The target is a DUF86 domain-containing protein from Sphingomonas oligophenolica.

Target sequence: MSSRRVADRLTDVIDNIDAIARYIGTSTFEDYAADRLRKDATERCLERIIEAVVKIGNEQMSVVDPAFPVERARGLGNMLRHAYEEIDEGLIYNVVVDELPRLRAACAAALAS

Starting antibody Fv, with heavy (HC) and light (LC) chains each numbered sequentially: VH: EVQLVESGGGLVQPGKSLKLSCEASGFYFKYADMHWVRQAPGRGLESVAYINSDGSDIKYADAVKGRFTVSRDNAKNLLFLQMNILKSEDTAMYYCARGTSELAYWGQGTMVTVSS VL: DIQMTQSPSSLPASLGDRVTINCQASQDVYHALNWYQQKPGKAPKLLIYYATALEDGVPSRFSGSGSGRDSSFTISSLESEDIGSYYCQQSKTIPGTFGPGTKLEIK

A model of the two together, with the target as the first chain:
Amino acid sequence: MSSRRVADRLTDVIDNIDAIARYIGTSTFEDYAADRLRKDATERCLERIIEAVVKIGNEQMSVVDPAFPVERARGLGNMLRHAYEEIDEGLIYNVVVDELPRLRAACAAALAS
Amino acid sequence: EVQLVESGGGLVQPGKSLKLSCEASGFYFKYADMHWVRQAPGRGLESVAYINSDGSDIKYADAVKGRFTVSRDNAKNLLFLQMNILKSEDTAMYYCARGTSELAYWGQGTMVTVSS
Amino acid sequence: DIQMTQSPSSLPASLGDRVTINCQASQDVYHALNWYQQKPGKAPKLLIYYATALEDGVPSRFSGSGSGRDSSFTISSLESEDIGSYYCQQSKTIPGTFGPGTKLEIK
């Protein structure tokens, strides 16, 4: 994958993380869990983030963030596509809070270099 | 509001055991990766143990391997640190912390003193 | 095994000063480096993650820079509430390794 194509996918990751941040705003988990529109929008953006990371691939993601867990991300993406009855809004909210900030910072740093 | 409250610290003799607890609230504990971090009096921070959300990935600092065991009870929102064969160099404030790579949430700590 | 060092170990400074603390890793940690503040008697507080990203609610006078083996943390204009100890932590591996800390004191 060309460096320009990787840059486009990194930009997509950042854009979707920022969209999630706007959708959630200052809402608590309880507010999030009660709002189907916000949940659906967040899940869709997370799907797009994971698709971009998977298409970047393990080798190039190890340059972006050597500690990024690409296989865990792939598993979450499969769950989002195929297991809607099992989608746990608590898991999604925790990924947003605990995982996405570092991913955004890593993508931003890679684009700046 | 995220809260982490450690308990179980105290004064203990070398060679003895102690079990620390950390009670979590204000978030879904079962989805969070957790850490124990310690700080000897007047000294810096030292990672002790890591446990991922379902307990399938556990890591320890070399200084505590084979002596300390981290565990969790996700139904009760509790994180534990079983400390066996305690040594004077284990004297420290013990913090529980939430996060995968950066630790954004910390408890107030519980003090463990290992002395004869 | 990634070992971390910090310099200086103690830093007296005056209000309004620009303060810089340095952190060195024994191997390349890329941008995987965090900075924490610990005020006396309190738990540590995350300020900077991934070398340069500011944690939510942290004042913009705090910043981080660098990558690889060398990183730095800067307070652009020191305020009285900034007294405390500052720790870097590599986050390339889990659990991350902390630096020994820098004690920041007001002259």

All structures and binding outcomes described here are computed predictions, not measurements.

The first mutant has serine in place of HC Thr100, arginine in place of HC Ala104 and asparagine in place of LC Tyr30, and is predicted to bind more tightly than the starting design. In CDR-H3, HC Ser100 keeps the hydrogen bond to target Glu99 and adds one to the backbone of target Asp98, while HC Arg104 reaches the backbone of target Val97. These bonds may outweigh the reduced contact between CDR-L1 and target Pro66. All three substitutions enter the parent sequence.

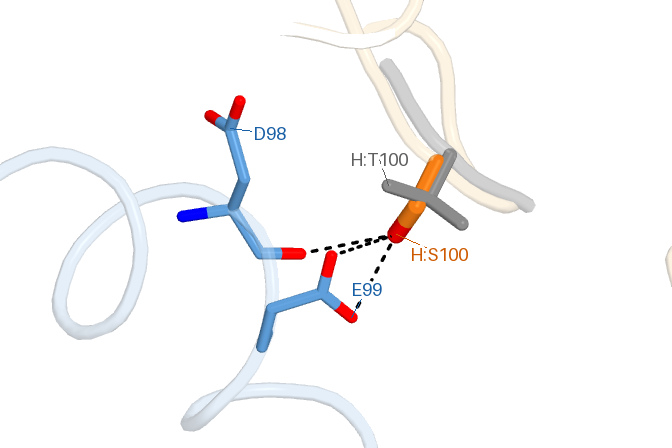
Serine in place of HC Thr100 near target Asp98 and Glu99, with the old side chain gray, the new one orange and target residues blue. Only one of the repeated predictions is pictured each time, with dashes for its possible hydrogen bonds; the description keeps to bonds found in a majority of the models.

Glutamine in place of HC Arg98, threonine in place of HC Ser101 and serine in place of HC Tyr105 probably leave the binder much weaker in the model. The salt bridge to target Asp98 becomes a neutral hydrogen bond, and contact with target Arg102 and Val97 fades at the other two sites. The loss appears spread across CDR-H3.

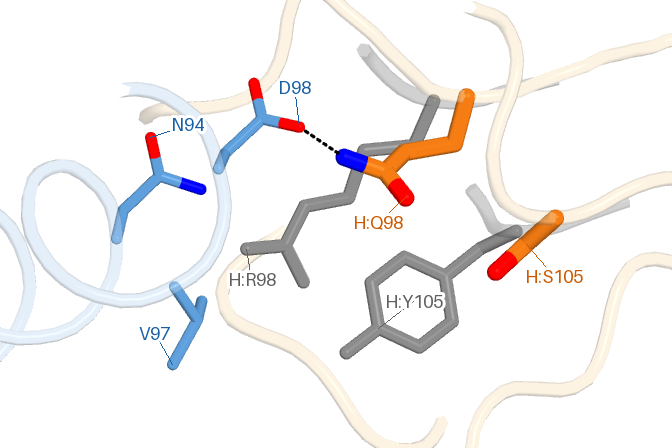
Glutamine in place of HC Arg98 and serine in place of HC Tyr105, with target Asn94, Val97 and Asp98.

With tryptophan in place of HC Tyr31, proline in place of HC Gly99 and glycine in place of HC Ser100, the binder is expected to bind far less tightly. HC Tyr31, in CDR-H1, hydrogen-bonds to target Asp88 and lies against Gly90, Leu91 and Asn94. The bulkier tryptophan keeps only Leu91 and meets target Arg72 and Leu76 instead, suggesting a shifted pose. HC Pro99 touches target Asp98, but the hydrogen bonds of HC Ser100 disappear.

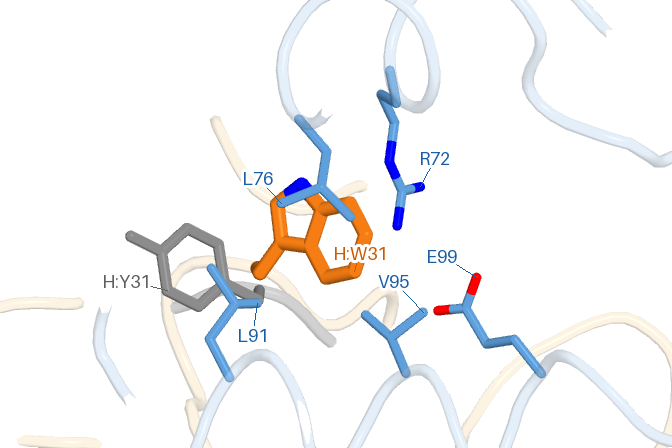
Tryptophan in place of HC Tyr31, with the old binder laid onto the new pose, near target Arg72, Leu76 and Leu91.

When proline in place of HC Tyr28 is included, the binder is predicted to outbind the parent sequence. Proline retains target Phe29 and Gly90, trades Asp88 for Tyr93 and Asn94, and forms a backbone hydrogen bond to Asn94. Its compact, rigid ring may seat CDR-H1 closer to this helix. The substitution is carried forward.

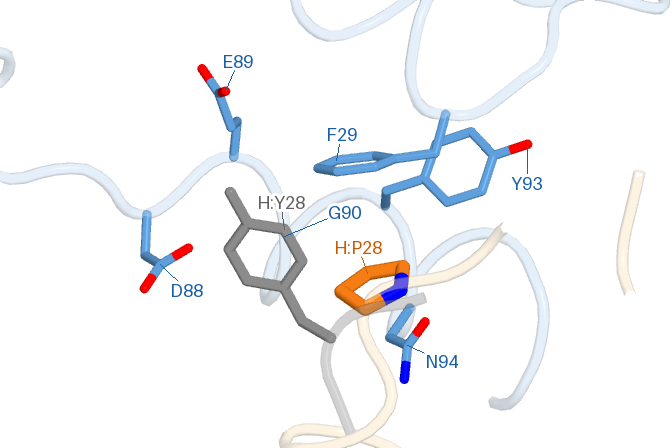
Proline in place of HC Tyr28, with target Phe29, Gly90, Tyr93 and Asn94.

With lysine in place of HC Gly26, tyrosine in place of HC Arg98 and phenylalanine in place of LC His31, the modelled hold on the target is essentially unchanged. HC Tyr98 keeps the hydrogen bond to target Asn94 and rests against Val97 and Asp98, perhaps offsetting the lost salt bridge. HC Lys26 stays peripheral, and LC Phe31 loses target Ala109. The parent sequence stands.

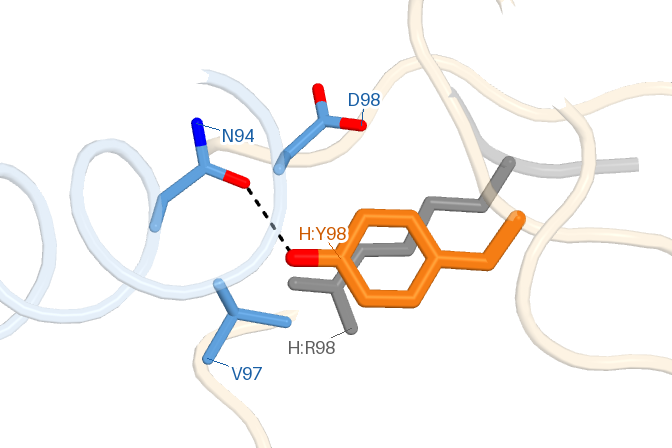
Tyrosine in place of HC Arg98, with target Asn94, Val97 and Asp98.

The model suggests that glutamate in place of HC Pro28 leaves affinity lower than before. Glutamate still touches target Phe29 and Gly90 but gives up Tyr93 and Asn94, including the backbone hydrogen bond. A flexible, charged side chain seems a poorer match for this largely nonpolar patch.

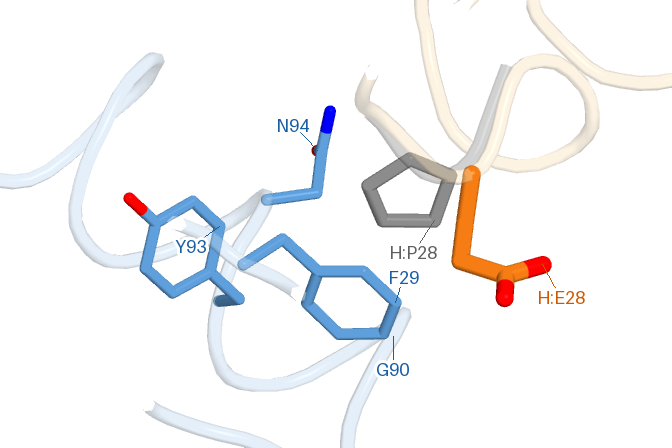
Glutamate in place of HC Pro28, with target Phe29, Gly90, Tyr93 and Asn94.

Isoleucine in place of LC Tyr50 gives a mutant predicted to be far looser than the parent sequence. This CDR-L2 tyrosine lies along target Arg102, Ala105 and Ala106 and hydrogen-bonds to the backbone of Val64. Isoleucine, shorter and lacking a hydroxyl, loses that bond and Ala106, and HC Arg104 releases target Val97. New polar contacts from CDR-H3 evidently do not compensate.

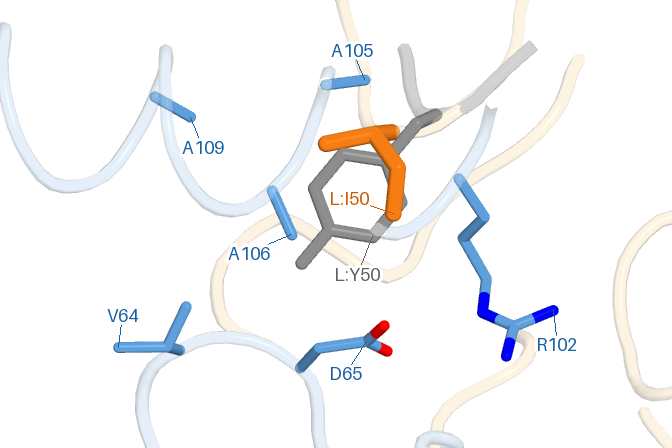
Isoleucine in place of LC Tyr50, with target Val64, Arg102, Ala105 and Ala106.

Asparagine in place of HC Phe27, tyrosine in place of HC Pro28 and valine in place of HC Tyr31 probably weaken modelled binding greatly. HC Val31 cannot reach target Asp88 or Gly90, and both CDR-H1 backbone bonds to target Asn94 vanish. HC Phe27 has no stable target contact, so its replacement may act through loop shape. The return to HC Tyr28 also reverses an earlier gain.

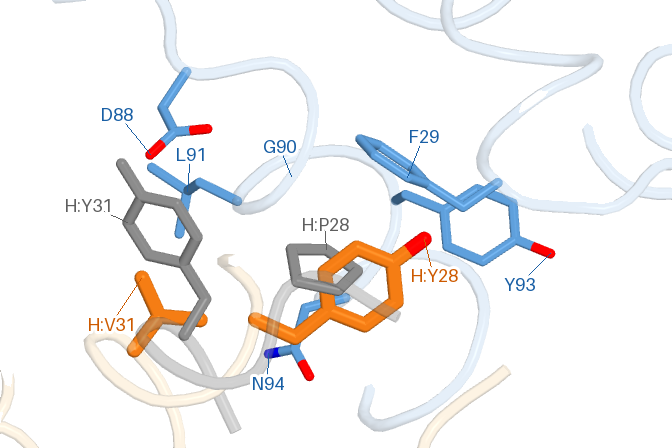
Valine in place of HC Tyr31 and tyrosine in place of HC Pro28, with target Asp88, Gly90, Leu91 and Asn94.

Given histidine in place of HC Arg98, arginine in place of HC Ser100 and glutamine in place of LC Ala32, the binder is expected to bind about as tightly as the parent sequence. HC His98 preserves the hydrogen bond to target Asn94 but not the salt bridge to Asp98. HC Arg100 pairs with target Glu99 yet sits near the like-charged target Arg102, and LC Gln32 only grazes the surface. Gains and losses may cancel, and none is retained.

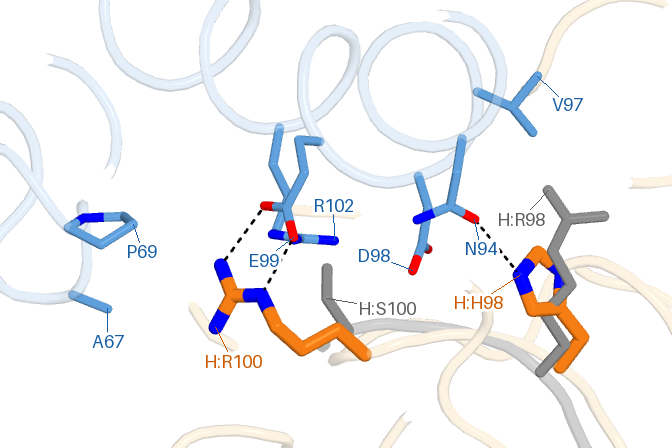
Arginine in place of HC Ser100 and histidine in place of HC Arg98, with target Asn94, Asp98, Glu99 and Arg102.

With leucine in place of HC Gly26, valine in place of HC Ala32 and lysine in place of HC Arg98, the binder is predicted to fall far short of the parent sequence. Lysine keeps the charge but makes neither the salt bridge to target Asp98 nor the hydrogen bond to Asn94, and CDR-H3 loses target Val97. Charge alone therefore seems insufficient, although the two CDR-H1 substitutions, both scarcely in contact, could contribute.

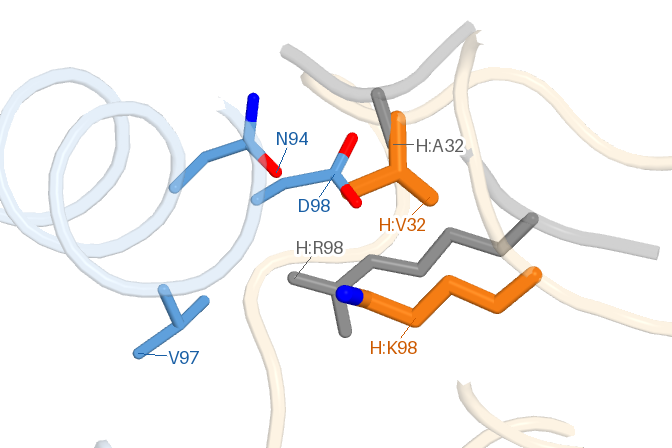
Lysine in place of HC Arg98 and valine in place of HC Ala32, with target Asn94, Val97 and Asp98.

With leucine in place of HC Pro28, aspartate in place of LC Ala32 and valine in place of LC Ala53, the predicted hold loosens sharply. LC Asp32 gains a salt bridge to target Arg102 and LC Val53 meets target Ala105, but HC Leu28 loses target Tyr93 and Asn94. This resembles the glutamate mutant and is consistent with proline's shape mattering more than hydrophobicity.

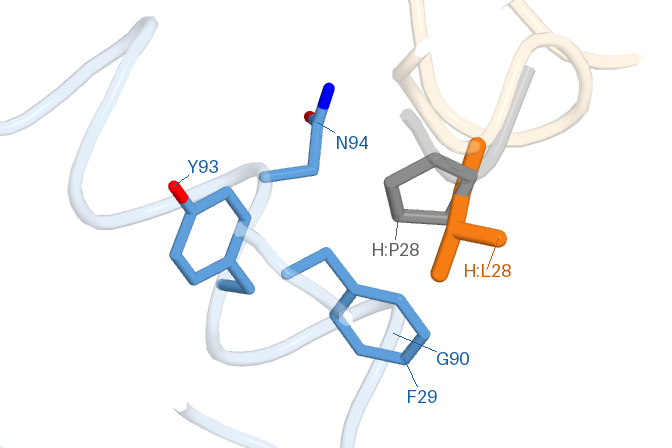
Leucine in place of HC Pro28, with target Phe29, Gly90, Tyr93 and Asn94.

The model suggests that arginine in place of HC Ser101, arginine in place of LC His31 and tyrosine in place of LC Ala32 together raise affinity. Where alanine hardly reaches the target, LC Tyr32 lies against target Pro66, Ala67 and Arg102 and hydrogen-bonds to Asp65 and the Ala67 backbone. HC Arg101 trades a hydrogen bond to target Arg102 for packing despite their like charges, perhaps eased by a new salt bridge from HC Glu102 to that residue. LC Arg31 keeps target Ala109. The tyrosine is a plausible but unisolated source of the gain, and all three join the parent sequence.

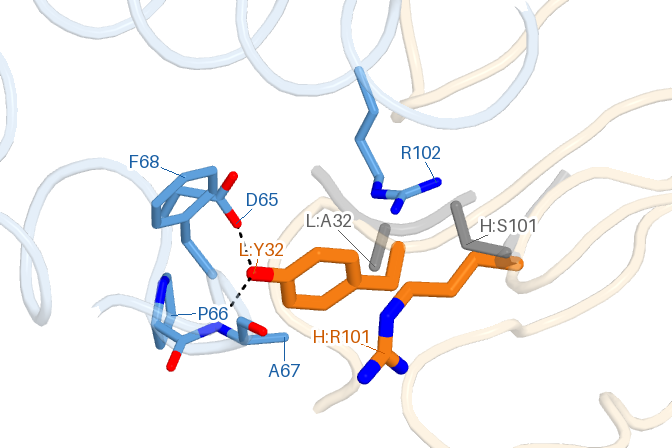
Tyrosine in place of LC Ala32 and arginine in place of HC Ser101, with target Asp65, Pro66, Ala67 and Arg102.

Asparagine in place of HC Ser100 gives predicted binding practically indistinguishable from that of the parent sequence. The hydrogen bond to target Glu99 gives way to slight contact with Glu99 and Arg102, so that bond appears dispensable here. Serine is kept.

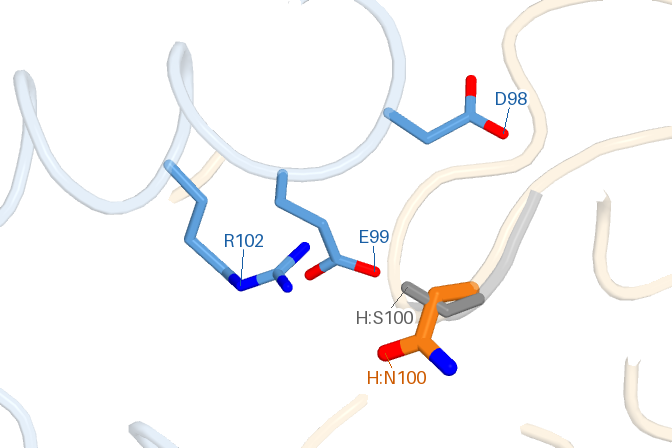
Asparagine in place of HC Ser100, with target Asp98, Glu99 and Arg102.

Aspartate in place of HC Ser100, arginine in place of LC Tyr32 and tryptophan in place of LC Tyr49 probably leave modelled binding far weaker. No reliable placement emerges, so new contacts cannot explain the result. Possible causes include an acid near target Glu99, loss of the LC Tyr32 contacts, and extra bulk where the framework residue LC Tyr49 meets target Pro101 and Arg102.

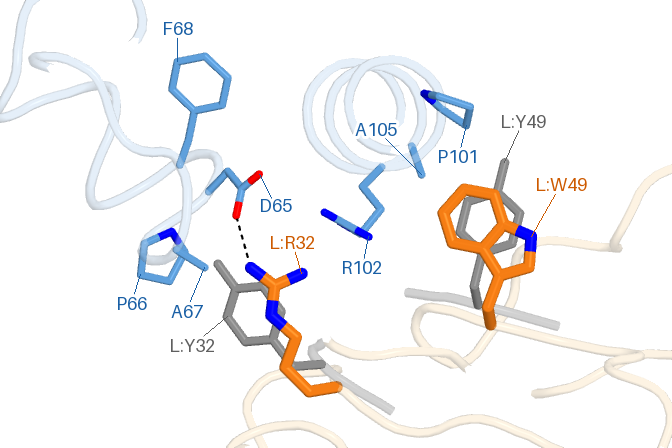
Arginine in place of LC Tyr32 and tryptophan in place of LC Tyr49, with target Asp65, Pro66, Pro101 and Arg102.

With threonine in place of both HC Pro28 and HC Arg101, and asparagine in place of HC Tyr105, the binder is expected to bind much less tightly. HC Thr28 retains only target Gly90, HC Asn105 loses target Val97, and the salt bridge from HC Arg98 to target Asp98 breaks. A hydrogen bond from HC Thr101 to target Arg102 apparently cannot make up for this.

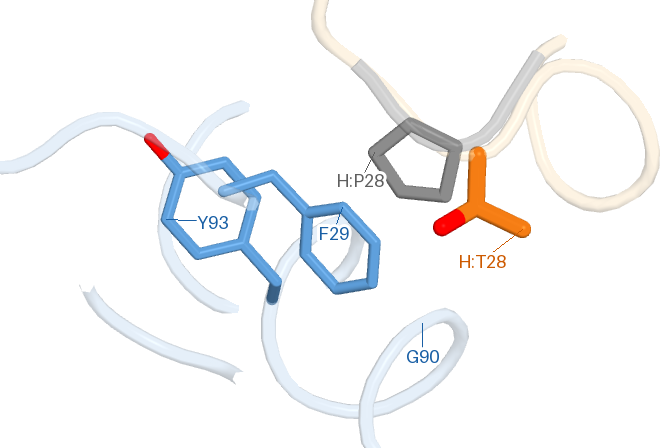
Threonine in place of HC Pro28, with target Phe29, Gly90 and Tyr93.

With tyrosine in place of LC Arg31, the binder is predicted to track the parent sequence closely. Contact with target Ala109 becomes marginal, suggesting that this edge position contributes little. Arginine is kept.

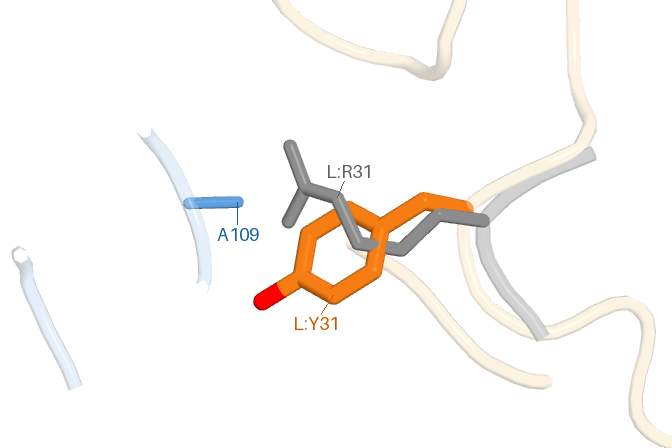
Tyrosine in place of LC Arg31, with target Ala109.

The best design carries HC Pro28, HC Ser100, HC Arg101, HC Arg104, LC Asn30, LC Arg31 and LC Tyr32. It has a confidently modelled interface and is predicted to bind far better than the starting design.

Final sequence: VH: EVQLVESGGGLVQPGKSLKLSCEASGFPFKYADMHWVRQAPGRGLESVAYINSDGSDIKYADAVKGRFTVSRDNAKNLLFLQMNILKSEDTAMYYCARGSRELRYWGQGTMVTVSS VL: DIQMTQSPSSLPASLGDRVTINCQASQDVNRYLNWYQQKPGKAPKLLIYYATALEDGVPSRFSGSGSGRDSSFTISSLESEDIGSYYCQQSKTIPGTFGPGTKLEIK

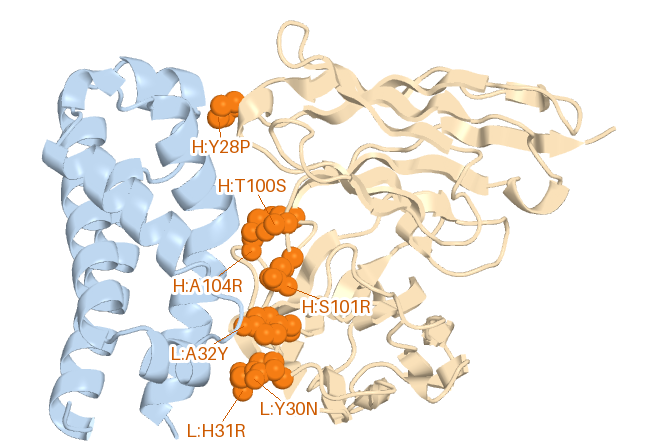
The whole final complex, with the target pale blue, the binder pale orange and side chains that differ from the start as orange spheres.

For this target, the predictions favor a compact proline at HC 28, against target Phe29, Gly90 and Tyr93, and a tyrosine at LC 50 that spans target Arg102 to Ala106 and bonds to the Val64 backbone. Single substitutions support both. Evidence from combined substitutions favors tyrosines at HC 31 for target Asp88 and Leu91, at HC 105 for target Val97, and at LC 32 for the target loop from Asp65 to Ala67. HC Arg104 bonds to the Val97 backbone, and HC Arg101 and HC Glu102 flank target Arg102. HC 98 suits arginine paired with target Asp98, though tyrosine and histidine appear tolerable, while HC 100 and LC 31 allow some variation.

The predictions argue against replacing HC Pro28 or the interface tyrosines and, less certainly, against lysine or glutamine at HC 98. They also caution against counting on a new salt bridge to compensate for lost packing.